# Designing a minibinder for a polyketide cyclase

The target is a polyketide cyclase from Actinomycetes, possibly a single domain of it.

Target sequence: MPELVEQVEVDAPPEQVWAALVDWDRQGEWMLLTDVRAGAHDGQGVGGELAATTGVRLPGPLGGRRLGVLDTMLITGWEPPRRVDVRHTGRVVRGTGTFEVRPRDGGGSTFVWTEGLDLPLGALGRAGWPLVRPVMAAGVRLSLRRFAAYARAHPA

Starting minibinder, 68 residues: DDEVPLILELFLMVEDPDTVLSFLVTIYRDKDGNIVIKVEVDYFLHMDTGKRLPIGKTYIIIFPADDQ

Backbone model:
Amino acid sequence: MPELVEQVEVDAPPEQVWAALVDWDRQGEWMLLTDVRAGAHDGQGVGGELAATTGVRLPGPLGGRRLGVLDTMLITGWEPPRRVDVRHTGRVVRGTGTFEVRPRDGGGSTFVWTEGLDLPLGALGRAGWPLVRPVMAAGVRLSLRRFAAYARAHPA
Amino acid sequence: DDEVPLILELFLMVEDPDTVLSFLVTIYRDKDGNIVIKVEVDYFLHMDTGKRLPIGKTYIIIFPADDQ
Repeated sequence: MPELVEQVEVDAPPEQVWAALVDWDRQGEWMLLTDVRAGAHDGQGVGGELAATTGVRLPGPLGGRRLGVLDTMLITGWEPPRRVDVRHTGRVVRGTGTFEVRPRDGGGSTFVWTEGLDLPLGALGRAGWPLVRPVMAAGVRLSLRRFAAYARAHPA
Repeated sequence: DDEVPLILELFLMVEDPDTVLSFLVTIYRDKDGNIVIKVEVDYFLHMDTGKRLPIGKTYIIIFPADDQ
């Protein structure tokens, strides 16, 4: 099972980073090409549901409608202000995800994003995954740099 | 085994920007060497509520193999 782990240092206390994280409808402000919306339970607590759409705007007269990958999730772990666990519930995007907020000596936080994706093996696994993984990792690292700024500015 | 399909789970934003169409595209080569594209149109998803409105339609497109 491939695992992707990336982190960023955030100059904000854990409670503020947590508040920024679980403000789910604003995640498009830092996640590249992605909108997130909360469903069941407003995405708060175990049993909460989230949907993420990662995609690009189509050119032309269609008003820039978005096309991309759908990622639906169920919250399976909820430990404020430190940790959220999710299960990816799609037909293709499946596996686990974790967001963790760790207090840092000196008063900030380390924010850790972990994805344990259960991707279909075969042709994609033999040909594509070694090429896709570095692109995903770079995208996550860039998104985390944006998260650091977003979380510092978040009213908490 | 050697012909494991390419499967894509996709969304398309509709006229209402809070609603997306969910669909699955499967691309594979069948036993006769044809390229088959199957599109399963699953549901509309209202992003703000998580409500799904089922559709359940399947479209199949076949590109014949050469010299079959």

The site includes the target strand from R65 to L70, strand residues R37 and T53, the loop carrying R91 and V92, and helix residues A123 to G125. Structures and changes in binding are all predicted here, not measured. Each trial edits the parent, the best binder so far, and is compared with it.

## The R91 loop and the binder's first strand

Problem 1. Binder E40, in the third strand, forms a salt bridge with target R91. What does E40V do?

Solution. Predicted stability is about the same, and the parent stays. V40 has no lasting target contact, so this bridge seems dispensable.

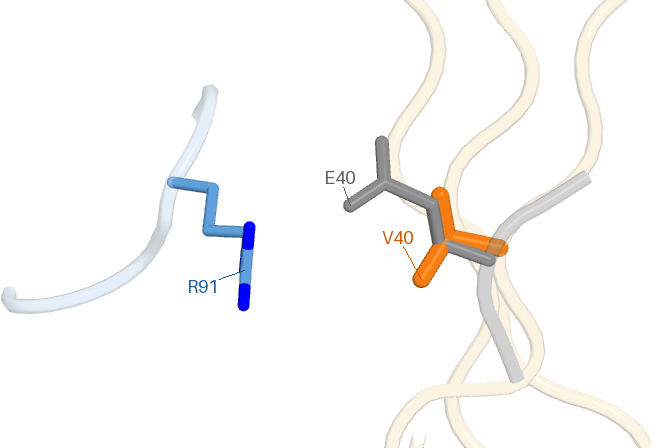
E40V and target R91, with the old side chain gray, the new one orange and the target blue. In every panel, a dashed line is a polar contact in that particular model; the description keeps to bonds found in a majority of the models.

Problem 2. Binder E9 pairs its backbone with target L70 and contacts G90 to V92. Binder F11 lies across target T53 to G55 and R66 to L70. What follows from E9D with F11L?

Solution. The pair is predicted to destabilize the complex and is dropped. No reliable pose emerges. Shorter side chains may lose reach, but neither edit can be singled out.

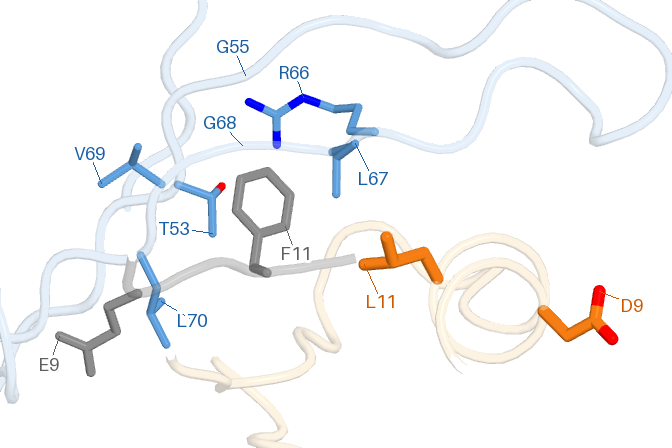
F11L and E9D, overlaid on the parent's pose, with target T53, G55 and R66 to L70.

Problem 3. Binder L10 rests against target V69. How does L10H fare?

Solution. It is predicted to destabilize the complex, so leucine stays. The binder's placement is uncertain, but polar histidine plausibly makes a poorer partner for valine.

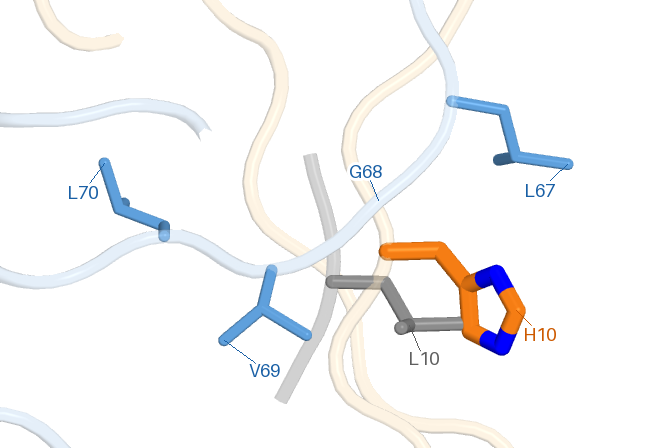
L10H with target L67 to L70.

Problem 4. Binder L12 sits against target L67. What does L12V change?

Solution. Predicted stability holds steady, and the parent remains. V12 only grazes target L58, R66 and L67, suggesting that close packing here is optional.

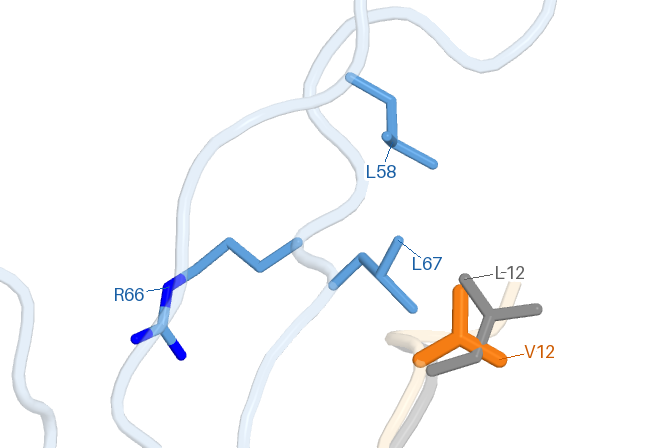
L12V with target L58, R66 and L67.

Problem 5. Binder L12 contacts target L67, while binder Y43, in the third strand, brushes target L70. What about L12V with Y43R?

Solution. Together they are predicted to destabilize the complex greatly and are dropped. No dependable pose explains why. Since L12V alone is tolerated, suspicion falls on Y43R or the combination.

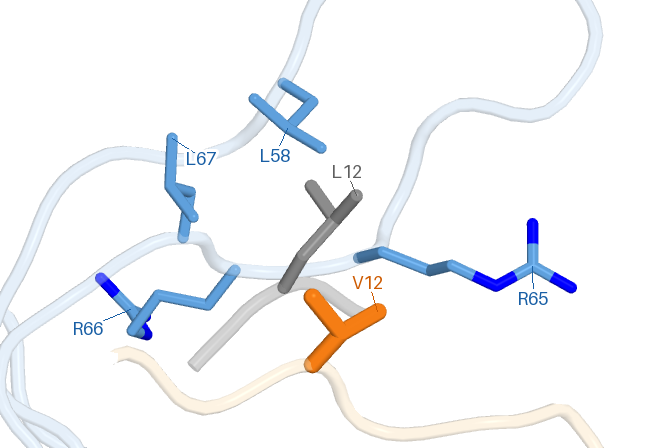
L12V with target L58 and R65 to L67.

Problem 6. Binder F11 covers target T53 to G55 and R66 to L70, with a backbone hydrogen bond to G68. What does F11E do?

Solution. This edit is predicted to destabilize the complex greatly, and phenylalanine stays. The pose is unresolved, but a charged carboxylate is probably costly to bury where a broad nonpolar ring fits.

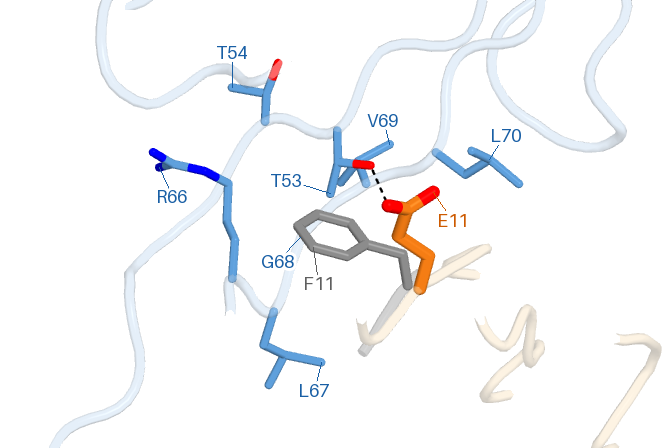
F11E with target T53, T54 and R66 to L70.

## The A123 helix and the R37 patch

Problem 7. Binder P5, early in the first strand, has no persistent target contact. How does P5L fare?

Solution. P5L is predicted to stabilize the complex greatly and gives the new parent. L5 makes backbone hydrogen bonds with target A123, L124 and G125 and leans on L124. Binder V4 and I7 gain backbone bonds to target A123 and L121, respectively, though binder E9 loses some loop contacts. Proline lacks an amide hydrogen and constrains the chain, so replacing it likely frees this segment to pair.

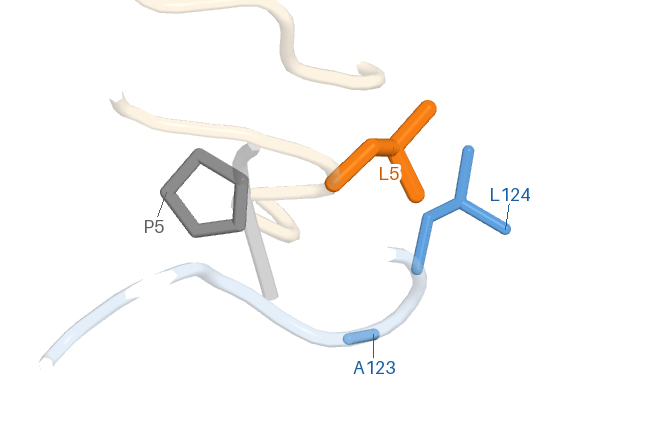
P5L with target A123 and L124.

Problem 8. Binder S22, in the second strand, skims target L70 and R91. Binder loop residue D48 forms a salt bridge with target R37. What follows from S22V with D48R?

Solution. The pair is predicted to stabilize the complex, and both edits join the parent. V22 nestles against target L70, while R48 bridges to target D25 despite the like charge of R37 nearby. Some contacts elsewhere lapse. Nonpolar packing, the new bridge or both may account for the gain.

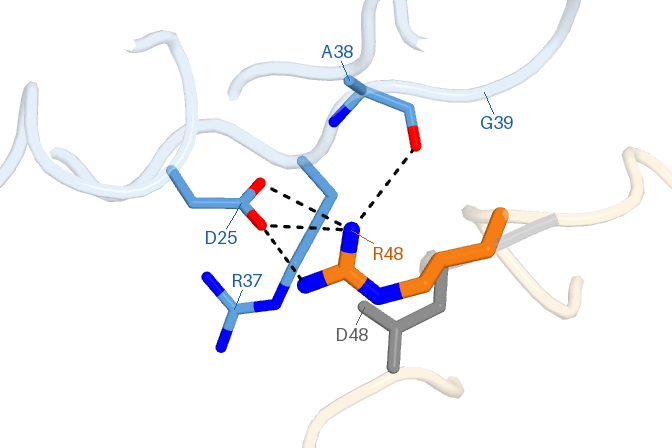
D48R with target D25 and R37 to G39.

## Along the paired strands

Problem 9. In this parent, binder E9 bonds to the backbones of target L70 and R91 and forms a salt bridge with R91. Binder F11 spans the surface around target G68. What do E9D and F11N do?

Solution. They are predicted to destabilize the complex and are not kept. D9 retains the bridge but loses the bond to R91's backbone. N11 hydrogen-bonds to target T53 and G68 but lacks the ring's packing. Either loss could matter.

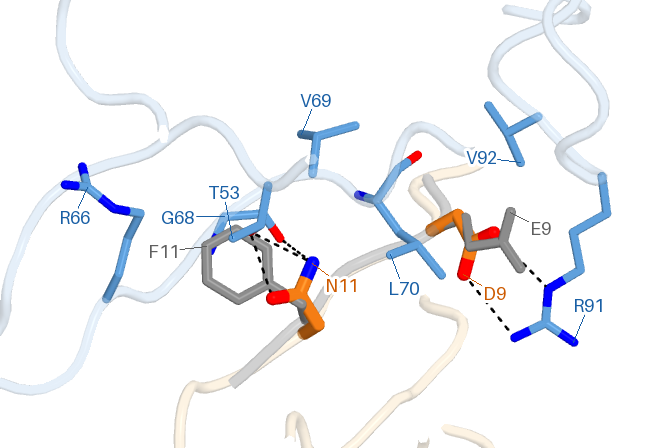
F11N and E9D with target T53, G68, L70, R91 and V92.

Problem 10. Binder L5 touches target L124 and bonds to the backbone of A123 to G125. What about L5F?

Solution. Little changes in predicted stability, so L5 stays. F5 keeps the backbone bonds without the L124 packing, which suggests that the backbone matters most here.

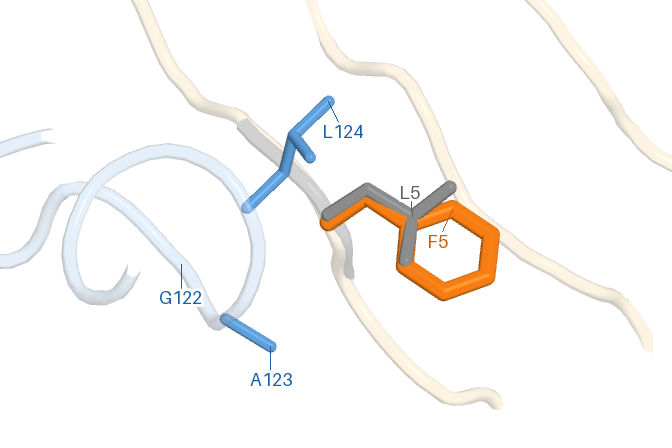
L5F with target G122 to L124.

Problem 11. Binder M13 lies against target R66 and pairs with its backbone. How does M13E fare?

Solution. The edit is predicted to be roughly neutral and is not adopted. E13 keeps the pairing and adds salt bridges to target R57 and R66. Repulsion from nearby target D35 may offset them.

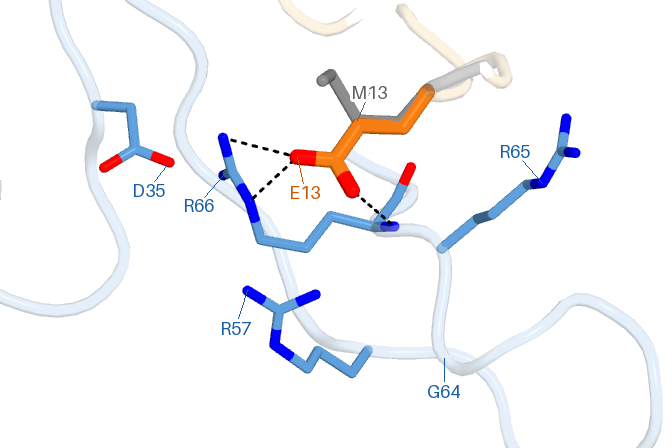
M13E with target D35, R57, R65 and R66.

Problem 12. Binder L8 grazes target V92, and binder E9 engages target L70, R91 and V92. What follows from L8I with E9Q?

Solution. The parent stays, as the pair is predicted to destabilize the complex. I8 meets target V69, while Q9 loses the R91 salt bridge and L70 backbone bond. Those losses are a plausible cause, although binder E40 picks up a bridge to R91 and neither edit is tested alone.

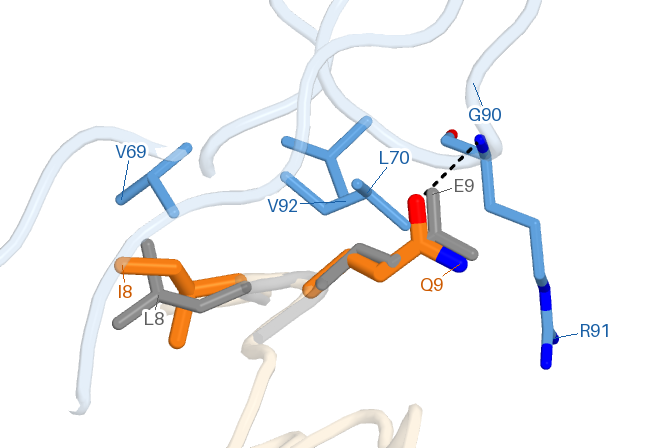
E9Q and L8I with target V69, L70 and G90 to V92.

## The binder loop facing R37 and R65

Problem 13. Binder D18 forms a salt bridge with target R37. What does D18Q do?

Solution. Removing the charge is predicted to destabilize the complex, so D18 remains. Q18 hardly reaches R37, implying that the bridge contributes.

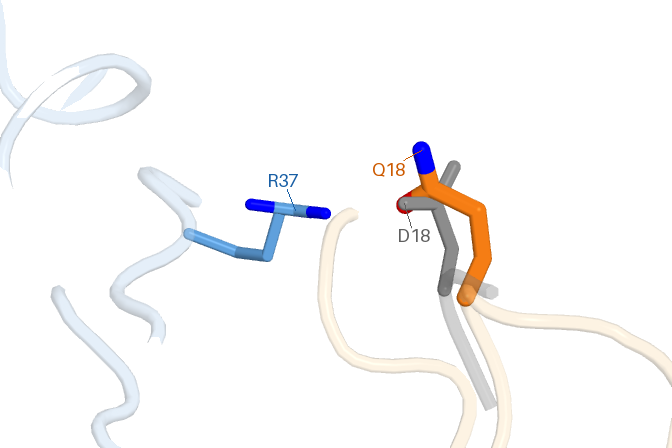
D18Q with target R37.

Problem 14. Binder M13 pairs with target R66, and binder E15 lightly touches target R65. What about M13E with E15D?

Solution. No clear shift in stability is predicted, and neither edit is kept. D15 bridges to target R65, and E13 to target R57 and R66. The cost of shedding water, or E13's closeness to target D35, may cancel the benefit.

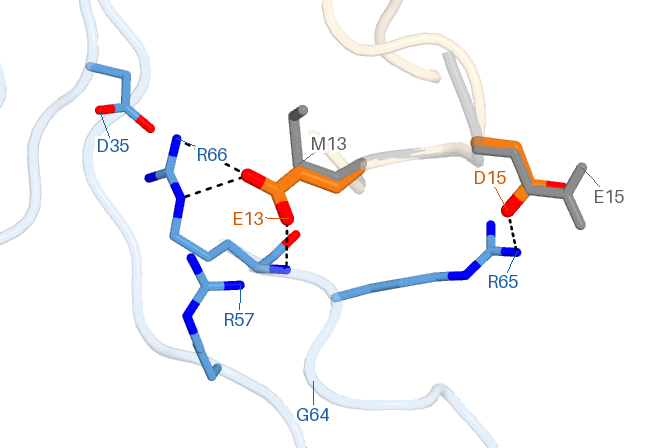
M13E and E15D with target D35, R57, R65 and R66.

## Around target V92

Problem 15. Binder I7 makes glancing contact with target V92 and P120. How does I7S fare?

Solution. The complex is predicted to be about as stable, leaving the parent in place. S7 makes a backbone bond with target L121, and a bulky side chain appears unnecessary.

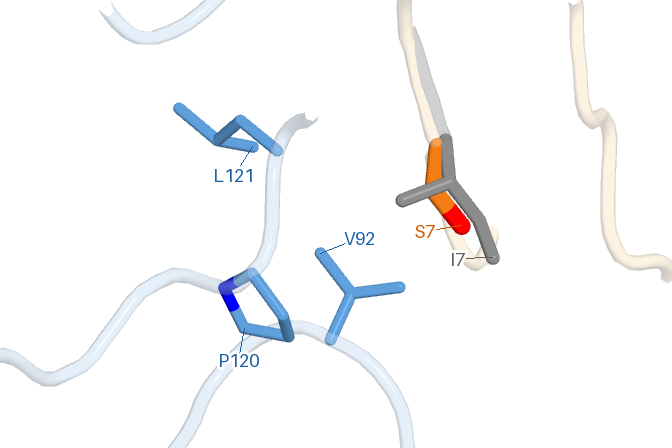
I7S with target V92, P120 and L121.

Problem 16. Binder E9 bonds with target L70 and R91, while binder F11 covers the strands around target T53 and G68. What do E9Y and F11N do?

Solution. They are predicted to destabilize the complex greatly and are dropped. Y9 rests on target R91 and V92 without glutamate's polar bonds. N11 bonds to target G68, but its packing shrinks to L70. The milder result of E9D with F11N suggests that a small or acidic residue suits position 9 better than tyrosine.

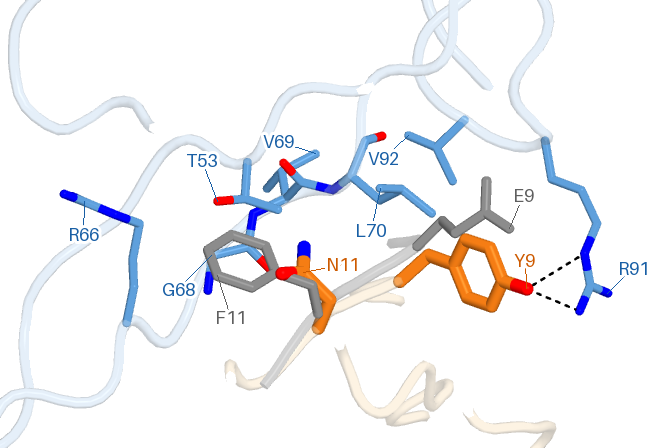
F11N and E9Y with target T53, G68, L70, R91 and V92.

Problem 17. Binder I7 just reaches target V92 and P120. What does I7M change?

Solution. Predicted stability is essentially unchanged, so I7 stays. M7 settles against target V92 and bonds to the L121 backbone. As with serine, side-chain identity seems to matter little.

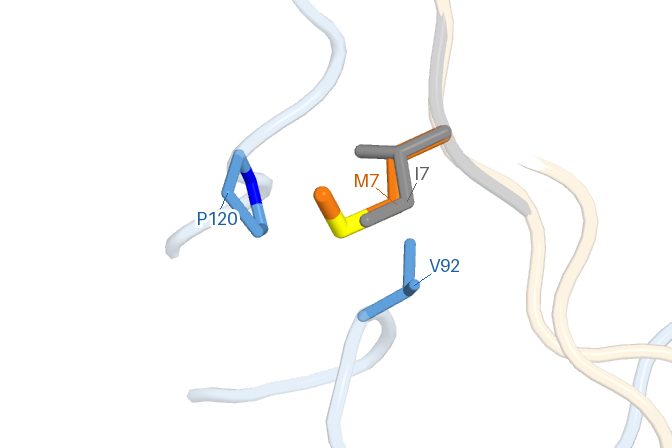
I7M with target V92 and P120.

## The whole interface

The best design carries P5L, S22V and D48R and is predicted to form a far more stable complex than the starting binder.

Its sequence: DDEVLLILELFLMVEDPDTVLVFLVTIYRDKDGNIVIKVEVDYFLHMRTGKRLPIGKTYIIIFPADDQ

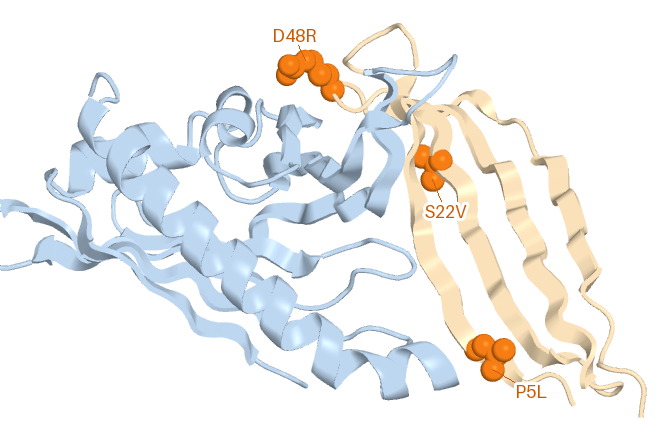
The final complex, with the target pale blue, the binder pale orange and the side chains changed by P5L, S22V and D48R as orange spheres.

The predictions favor a binder strand whose backbone pairs with target R66, G68 and L70 and continues to A123 through G125. Binder position 5 accepts leucine or phenylalanine in place of proline. The preferred side chains are glutamate at 9 for target R91, nonpolar leucine at 10 for target V69, and phenylalanine at 11 for broad packing. Outside this strand, the predictions favor aspartate at 18 facing target R37, and V22 with R48, tested only together.

Binder positions 7, 12, 13 and 40 tolerate the single edits tried, and extra salt bridges around 13 and 15 bring no predicted gain. The predictions argue against proline at 5, histidine at 10, glutamate at 11, losing the charge at 18, replacing E9 and F11 together, and pairing L8I with E9Q or L12V with Y43R.